The target is a DUF2285 domain-containing protein from Mesorhizobium.

Target sequence: MPNKASAVSTHVPWSGHLTAYDREHQPIFLMLLQAWFEEAGVEEMAEILGIDPWEEPVRARDAVRSHLDRLVWQLLTTGLFKD

Starting antibody Fv, with each chain numbered sequentially: VH: QVQLVQSGAEVKKPGSSVKVSCKASGGTLSNYIVGWVRQAPGQGLEWVGSVAAESGTTNYARKFQGRVTITADKSSNIAYMELTSLRFEDTAVYYCARSIRIYRGGYHYPRPTAFGVWGQGTTVTVSS VL: QSALTQPPSASGSPGQSVTISCTGTYNNIVGGLFVSWYQQHAGKVPKLMIFEGSKRPSGVPDRFSGSKSGNTASLTVSGLQAEDEADYYCSSFDVRQNAVVFGGGTKLTVL

Here is the predicted structure of the unmutated complex.
């Protein structure tokens, strides 16, 4: 089992407020944001999440999608990553 | 059927302020994102900003930063946009719009870039 | 100077298919995840036709379809009808602007 404090979920827990998952995985969200700025593809983003996109293509795609959905919510509706 | 009903047209002088209301009926703003989009005469759509109605937190387009305030009152089901220091180029129709929500991976959440319900628009004319 | 570039016009005859492109200048399209398409008839409010790059809200006919390739999203209107004459806007999230962005719009004319 991966370390539970650092393990990514395939589907990010959702709330209209910042969650414990958001706070515990802030470094991962920052890495995804930086990758997006640098025009990384979905495969590189999956590797940032610790998922091999060739071994687990469905989980990789779902996790990248889920984390990007949450990241955009964080960027548009919170102060996280503003400073 | 959810509807967004906006306050009436405004004629304003340069340097003044306008506050447009957007009331939801037949549905709620809670757990949605409310966006404000404007359209100047003969022009395209331009995003002004959004508010997450649950938390009250906002994001604004850079060109409006410092001049716009967007709020949502969950209890009354009304969102507001206030634009200050009005200029002639702020003449436009101002729309409020509510995001859609999707179900994915066991969670319901809003799509902040997909506005499914639109108000009728509020014409703001800035004229001396 | 939209972050999303659309052709200013498109046209087709009744029954034909027309495709409208929406090209980002950055990594805006991201597999279509945040891409929406809106239809706006003259003097009317915008209507959401496509979200998530290819999904249709309830009540939108299946002759409207969305797709993507690279940093370009596309809206295809098949079986073109007179009532399809309208302005069409794409939108997405622009990570560098931290903003929802719209394309400049495409006027679709039915010949």

All structures and binding outcomes here come from computational prediction, and none has been measured experimentally.

## Step 1: heavy 110

Heavy P110->Q, in CDR-H3, is predicted to be severely damaging. The proline rests against target W14, whereas the mutant cannot be placed reliably on the target. Proline may help shape the loop in this background. The starting design remains the incumbent, the best so far.

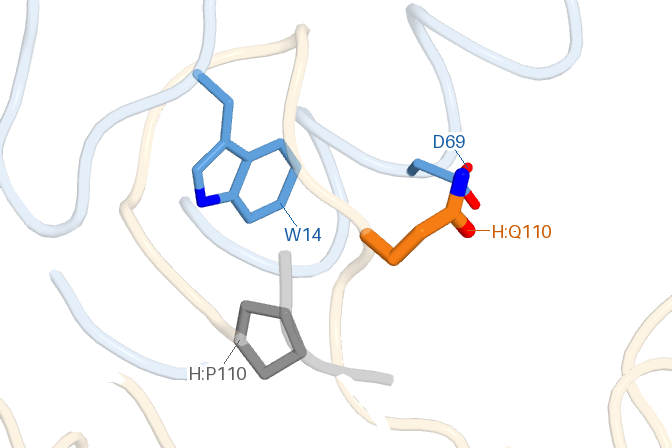
Heavy P110->Q overlaid on the earlier pose near target W14 and D69, with the old side chain gray, the new one orange and target residues blue. Each close-up shows one of several predicted models, with close polar atoms joined by dashes; the description keeps to bonds found in a majority of the models.

## Step 2: heavy 57

Heavy T57->L, in CDR-H2, is predicted to be tolerated. Threonine contacts target T77 and hydrogen-bonds to its backbone. Leucine gives up that bond but touches both T77 and T78, apparently an even trade. The incumbent stays.

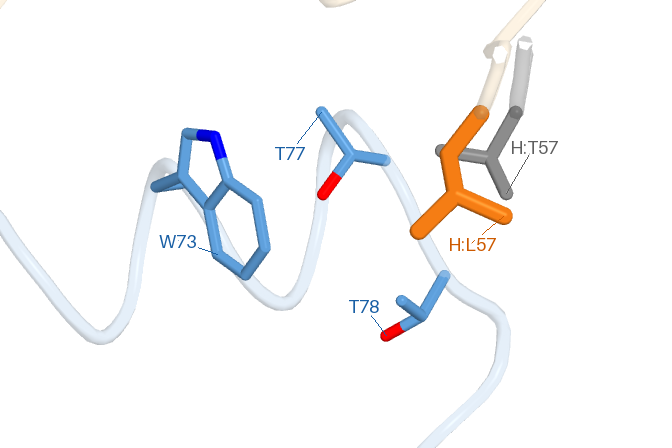
Heavy T57->L beside target W73, T77 and T78.

## Step 3: light 34

Predicted binding is about unchanged by light F34->L in CDR-L1. The ring lies against target W36, L68, D69 and V72. Leucine keeps only W36 and V72, which suggests that a smaller hydrophobic group suffices. The incumbent retains phenylalanine.

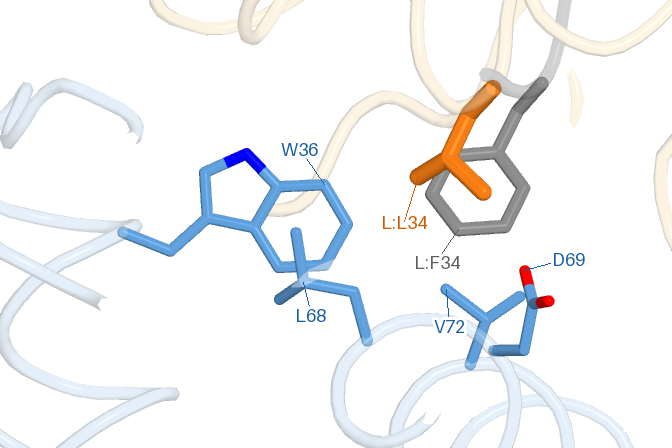
Light F34->L among target W36, L68, D69 and V72.

## Step 4: heavy 57

Heavy T57->Y is predicted to strengthen binding. Where threonine meets only target T77, tyrosine spreads across L76 through G79, reaches K82 and hydrogen-bonds to the T78 backbone. Wider coverage of this helix end may explain the gain, although light N98 loses its hold on target L75. This becomes the incumbent.

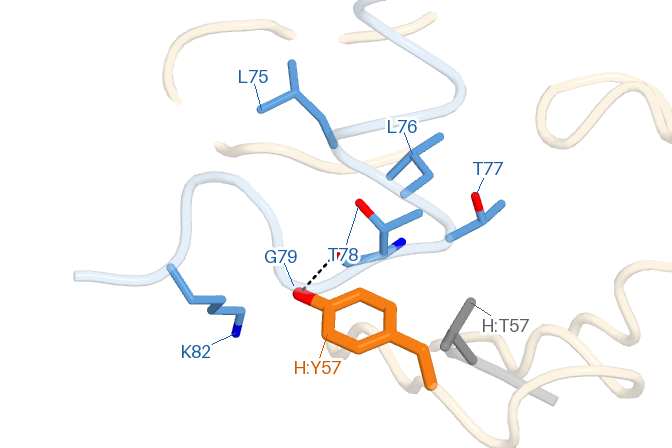
Heavy T57->Y along target L75 through G79 and K82.

## Step 5: heavy 107

Heavy Y107->L, in CDR-H3, is predicted to weaken binding sharply and is dropped. Tyrosine lies against target W14, and with leucine no dependable complex emerges. A branched aliphatic group may be a poor substitute for a flat ring beside tryptophan.

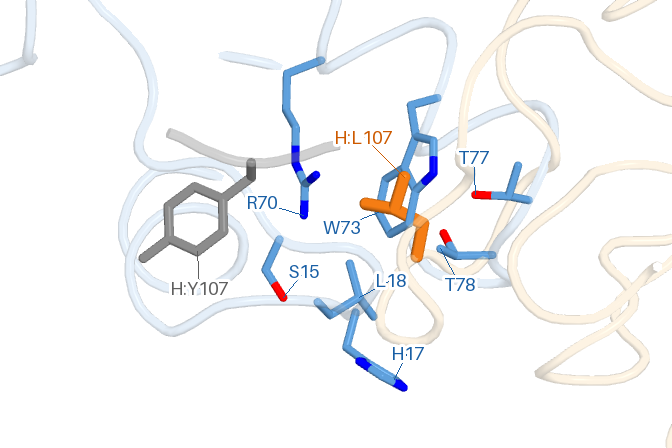
Heavy Y107->L overlaid on the earlier pose near target H17, R70, W73 and T77.

## Step 6: light 30 and 100

Together, light V30->G in CDR-L1 and light V100->T in CDR-L3 are predicted to be highly damaging, so neither is kept. Light V30 covers target W36, while light V100 only grazes target L76. The mutant's placement is uncertain. Glycine removes a hydrophobic side chain and could loosen the loop, but the two effects cannot be separated.

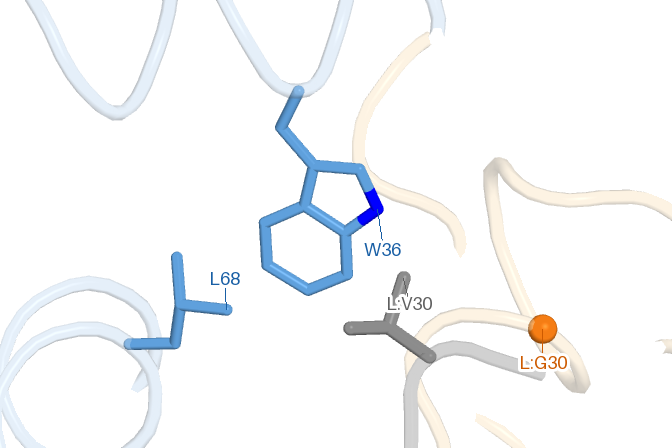
Light V30->G near target W36 and L68.

## Step 7: heavy 110 and light 27

Combining heavy P110->G with light N27->S, in CDR-L1, is predicted to weaken binding greatly. In the incumbent, the proline just brushes target W73, while the asparagine touches target W36 and hydrogen-bonds with W36 and the A40 backbone. The mutant has no trustworthy pose and is discarded. Extra flexibility or serine's shorter reach could be responsible.

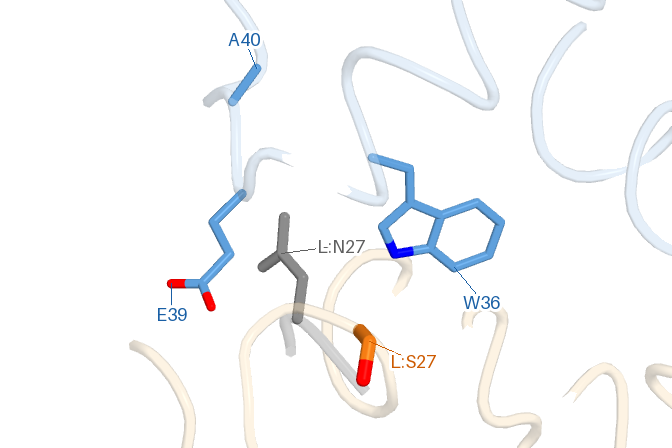
Light N27->S overlaid on the earlier pose beside target W36, E39 and A40.

## Step 8: light 98

Light N98->R, in CDR-L3, is predicted to be advantageous. Asparagine now only skims target L75 and L76. Arginine lies along L75 and F81 and hydrogen-bonds to the F81 backbone, probably helped by its long stem and polar tip. Heavy Y57 loses some contacts, but heavy S55 gains target G16 and H17. The mutant is the new incumbent.

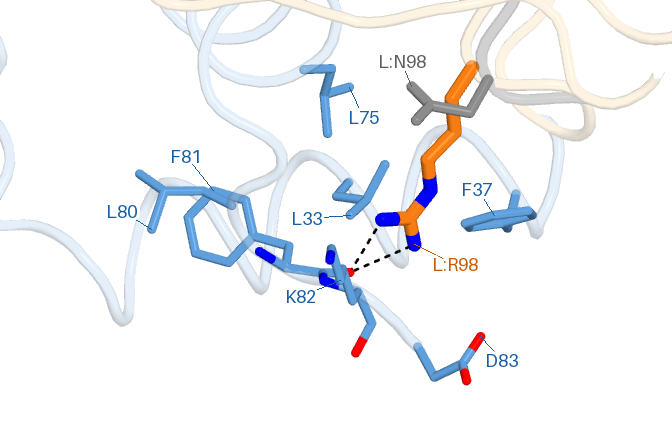
Light N98->R near target L75, L80 and F81.

## Step 9: heavy 112 and light 26

A large loss of binding is predicted for heavy P112->Y, in CDR-H3, paired with light Y26->W, in CDR-L1. Heavy 112 trades target L76 for V72 and W73. Light 26 keeps target E39 but loses F37, including a hydrogen bond to its backbone. Either larger residue may fit poorly, and both are dropped.

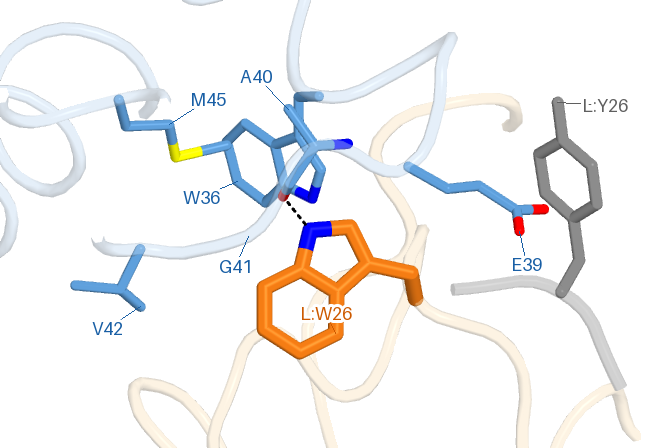
Light Y26->W near target W36, E39 and A40, with the old binder overlaid on the new pose.

## Step 10: heavy 104

Heavy R104->E, in CDR-H3, is predicted to be damaging. Arginine forms a salt bridge with target D69, despite lying near the like-charged R65. Glutamate makes only glancing contact with target H11, and heavy Y109 also loses D69. Disrupted pairing with this aspartate is a plausible cause, and the incumbent stands.

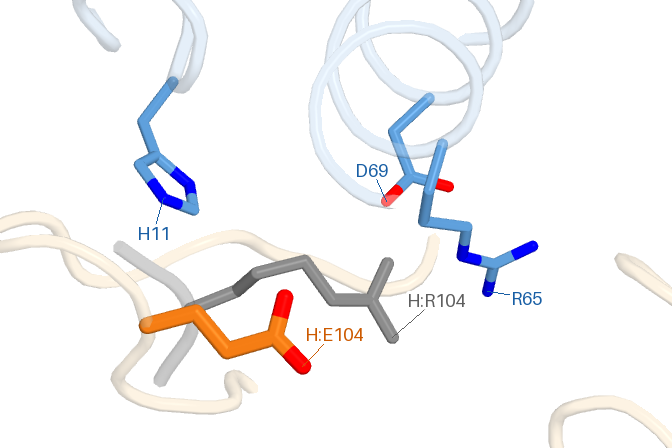
Heavy R104->E with target H11, R65 and D69.

## Step 11: heavy 102 and light 95

Heavy I102->Y in CDR-H3, with light V95->W in CDR-L3, is predicted to weaken binding substantially. Neither residue at heavy 102 consistently meets the target. Light V95 touches target W36 and F37, but tryptophan keeps only W36, and light Y26 also loses F37. Crowding is possible, though an indirect effect of heavy 102 cannot be excluded. Neither mutation is retained.

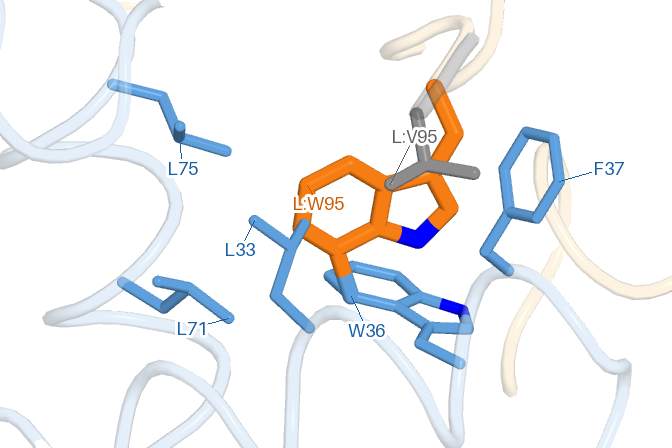
Light V95->W near target L33, W36, F37 and L75.

## Step 12: heavy 104 and light 95

The pair heavy R104->E and light V95->I is predicted to be damaging and is set aside. Isoleucine keeps target W36 and F37 and adds L33. Glutamate now bridges to target R65, but sits near the acidic D62 and gives up D69. Since heavy R104->E is unfavorable alone, it could account for the loss.

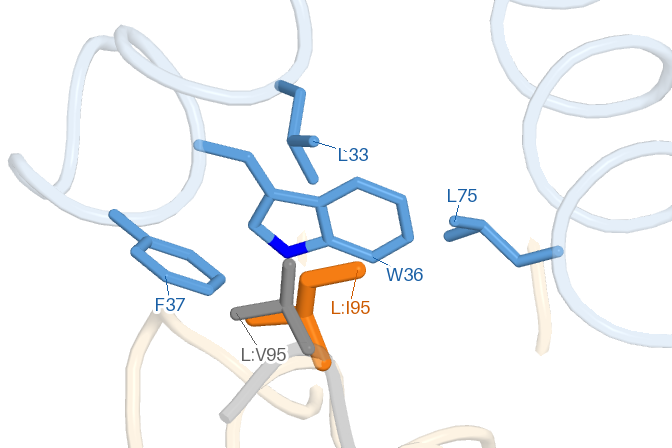
Light V95->I among target L33, W36, F37 and L75.

## Step 13: heavy 104

Heavy R104->I is predicted to weaken binding, leaving the incumbent in place. Isoleucine touches target R65 without charge repulsion, but cannot form the D69 salt bridge, and heavy Y109 again loses D69. With acidic and neutral replacements both unfavorable, that bridge appears to outweigh the nearby like charge.

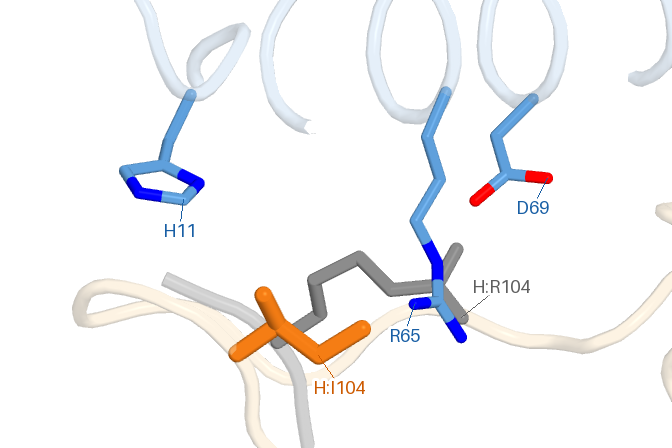
Heavy R104->I with target H11, R65 and D69.

## Step 14: heavy 110 and light 31

Heavy P110->Q together with light G31->D, in CDR-L1, is predicted to be advantageous. Heavy 110 shifts from target W14 to W73. Light G31 has no lasting contact, whereas aspartate forms salt bridges with target R61 and R65, and its backbone hydrogen-bonds to R65. This charge pairing is an attractive explanation, given glutamine's poor showing in step 1, but the background differs and aspartate is not tested alone. Both mutations enter the incumbent.

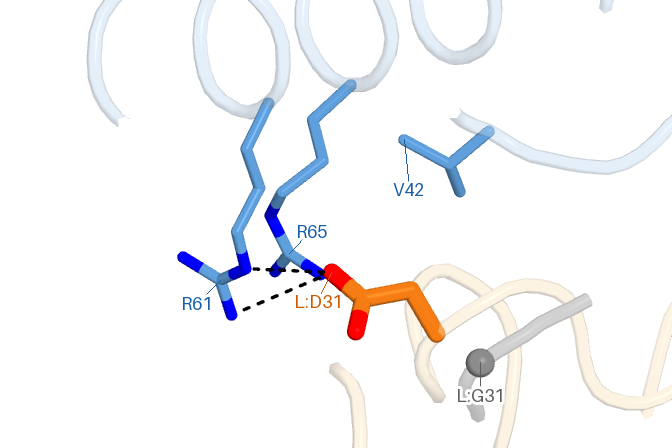
Light G31->D with target V42, R61 and R65.

## Step 15: heavy 57

The reversion heavy Y57->T is predicted to be tolerated. Tyrosine spans target L76 through G79, while threonine touches T77 and T78 and regains its hydrogen bond to the T77 backbone. Heavy T58 also picks up target K82. The ring's earlier advantage thus seems to depend on context. The incumbent keeps tyrosine.

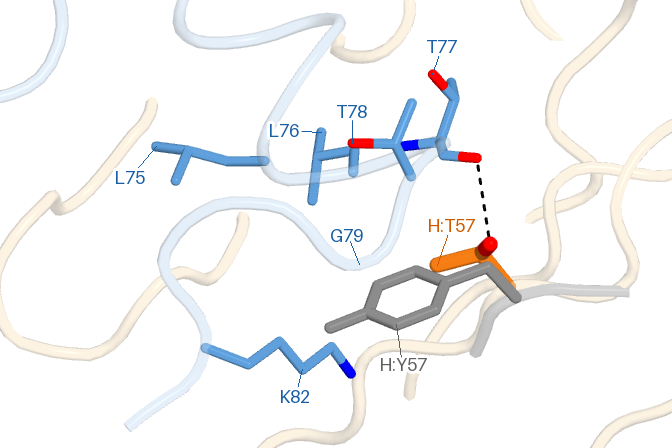
Heavy Y57->T along target L75 through G79 and K82.

## Step 16: light 93

Light F93->Y, in CDR-L3, is predicted to be very damaging and is rejected. Phenylalanine sits among target W36, V72, L75 and L76, and the tyrosine mutant has no reliable binding position. These hydrophobic surroundings may offer the added hydroxyl neither room nor a partner.

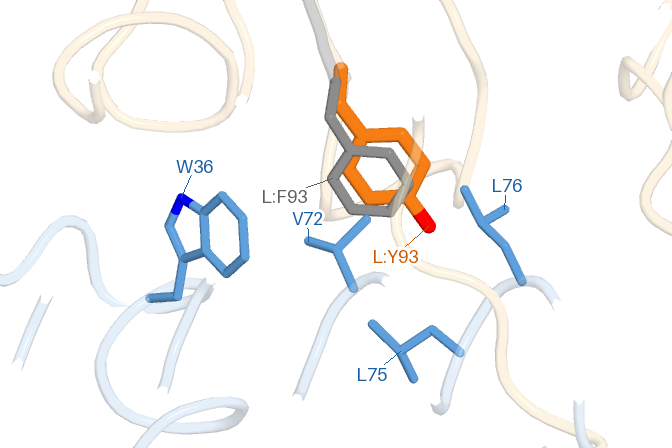
Light F93->Y overlaid on the earlier pose among target W36, V72, L75 and L76.

## Step 17: light 100

Light V100->I makes little difference to predicted binding. Neither side chain keeps in contact with the target, consistent with a conservative change outside the interface. The incumbent is unchanged.

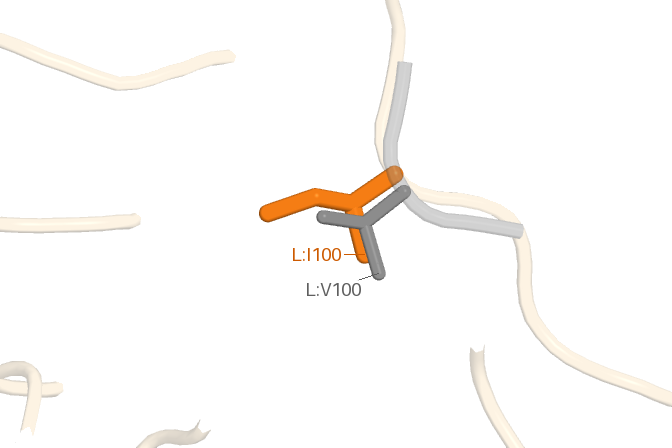
Light V100->I, with no target residue close enough to be drawn.

## Step 18: heavy 109

For heavy Y109->K, in CDR-H3, the prediction is much weaker binding, so tyrosine stays. Its ring rests against target W14, and the lysine mutant cannot be positioned with confidence. A flexible, charged chain probably replaces this aromatic contact poorly.

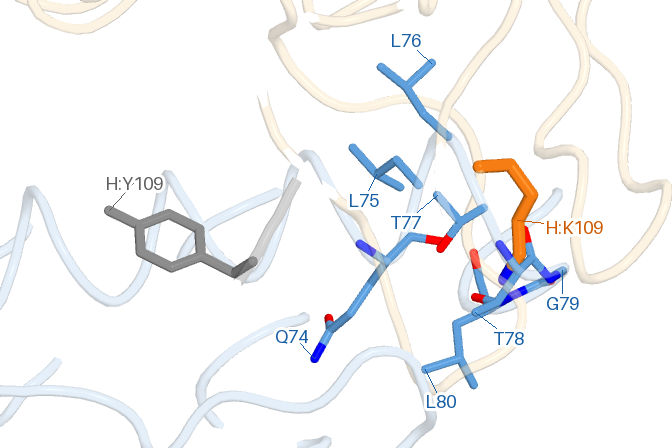
Heavy Y109->K overlaid on the earlier pose near target Q74 through L80.

## What the target wants

The best design is the incumbent from step 14, carrying heavy T57->Y and P110->Q with light G31->D and N98->R. Its modelled interface is confident, and it is predicted to bind far better than the start.

Final sequences: VH: QVQLVQSGAEVKKPGSSVKVSCKASGGTLSNYIVGWVRQAPGQGLEWVGSVAAESGYTNYARKFQGRVTITADKSSNIAYMELTSLRFEDTAVYYCARSIRIYRGGYHYQRPTAFGVWGQGTTVTVSS VL: QSALTQPPSASGSPGQSVTISCTGTYNNIVDGLFVSWYQQHAGKVPKLMIFEGSKRPSGVPDRFSGSKSGNTASLTVSGLQAEDEADYYCSSFDVRQRAVVFGGGTKLTVL

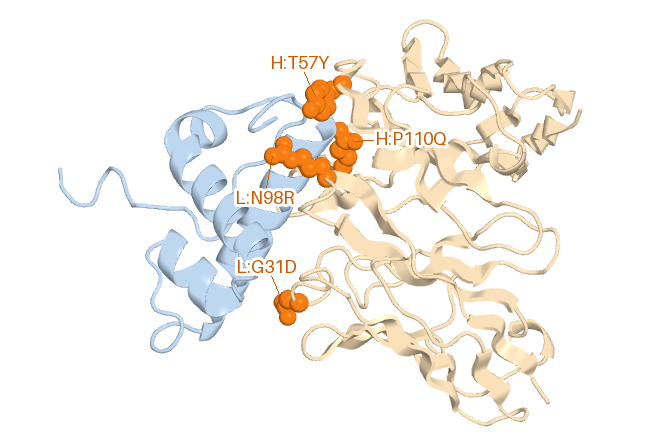
The final complex, with the target pale blue, the binder pale orange and side chains that differ from the start as orange spheres.

The predictions favor hydrophobic cover for the helical surface around target W36, V72, L75 and L76. Light F93 is central, light 34 accepts phenylalanine or leucine, and light V30 and V95 flank target W36. Target W14 favors the aromatic rings of heavy Y107 and Y109.

Charges are best matched locally: light D31 faces target R61 and R65, while heavy R111 pairs with target D69. Arginine is also preferred at heavy 104, although it makes no steady contact in the final model. At the edges, the predictions favor a long hydrogen-bond donor at light 98 for the target F81 backbone, and allow several side chains at heavy 57 beside target T77.

The changes to avoid are a hydroxyl on light F93, leucine at heavy 107, lysine at heavy 109, and glutamate or isoleucine at heavy 104. Shrinking light 27 or 30 and placing large rings at light 26, light 95 or heavy 112 look risky, though only on the evidence of paired mutations. Replacing heavy P110 is favored only as glutamine, in the later background that includes light D31.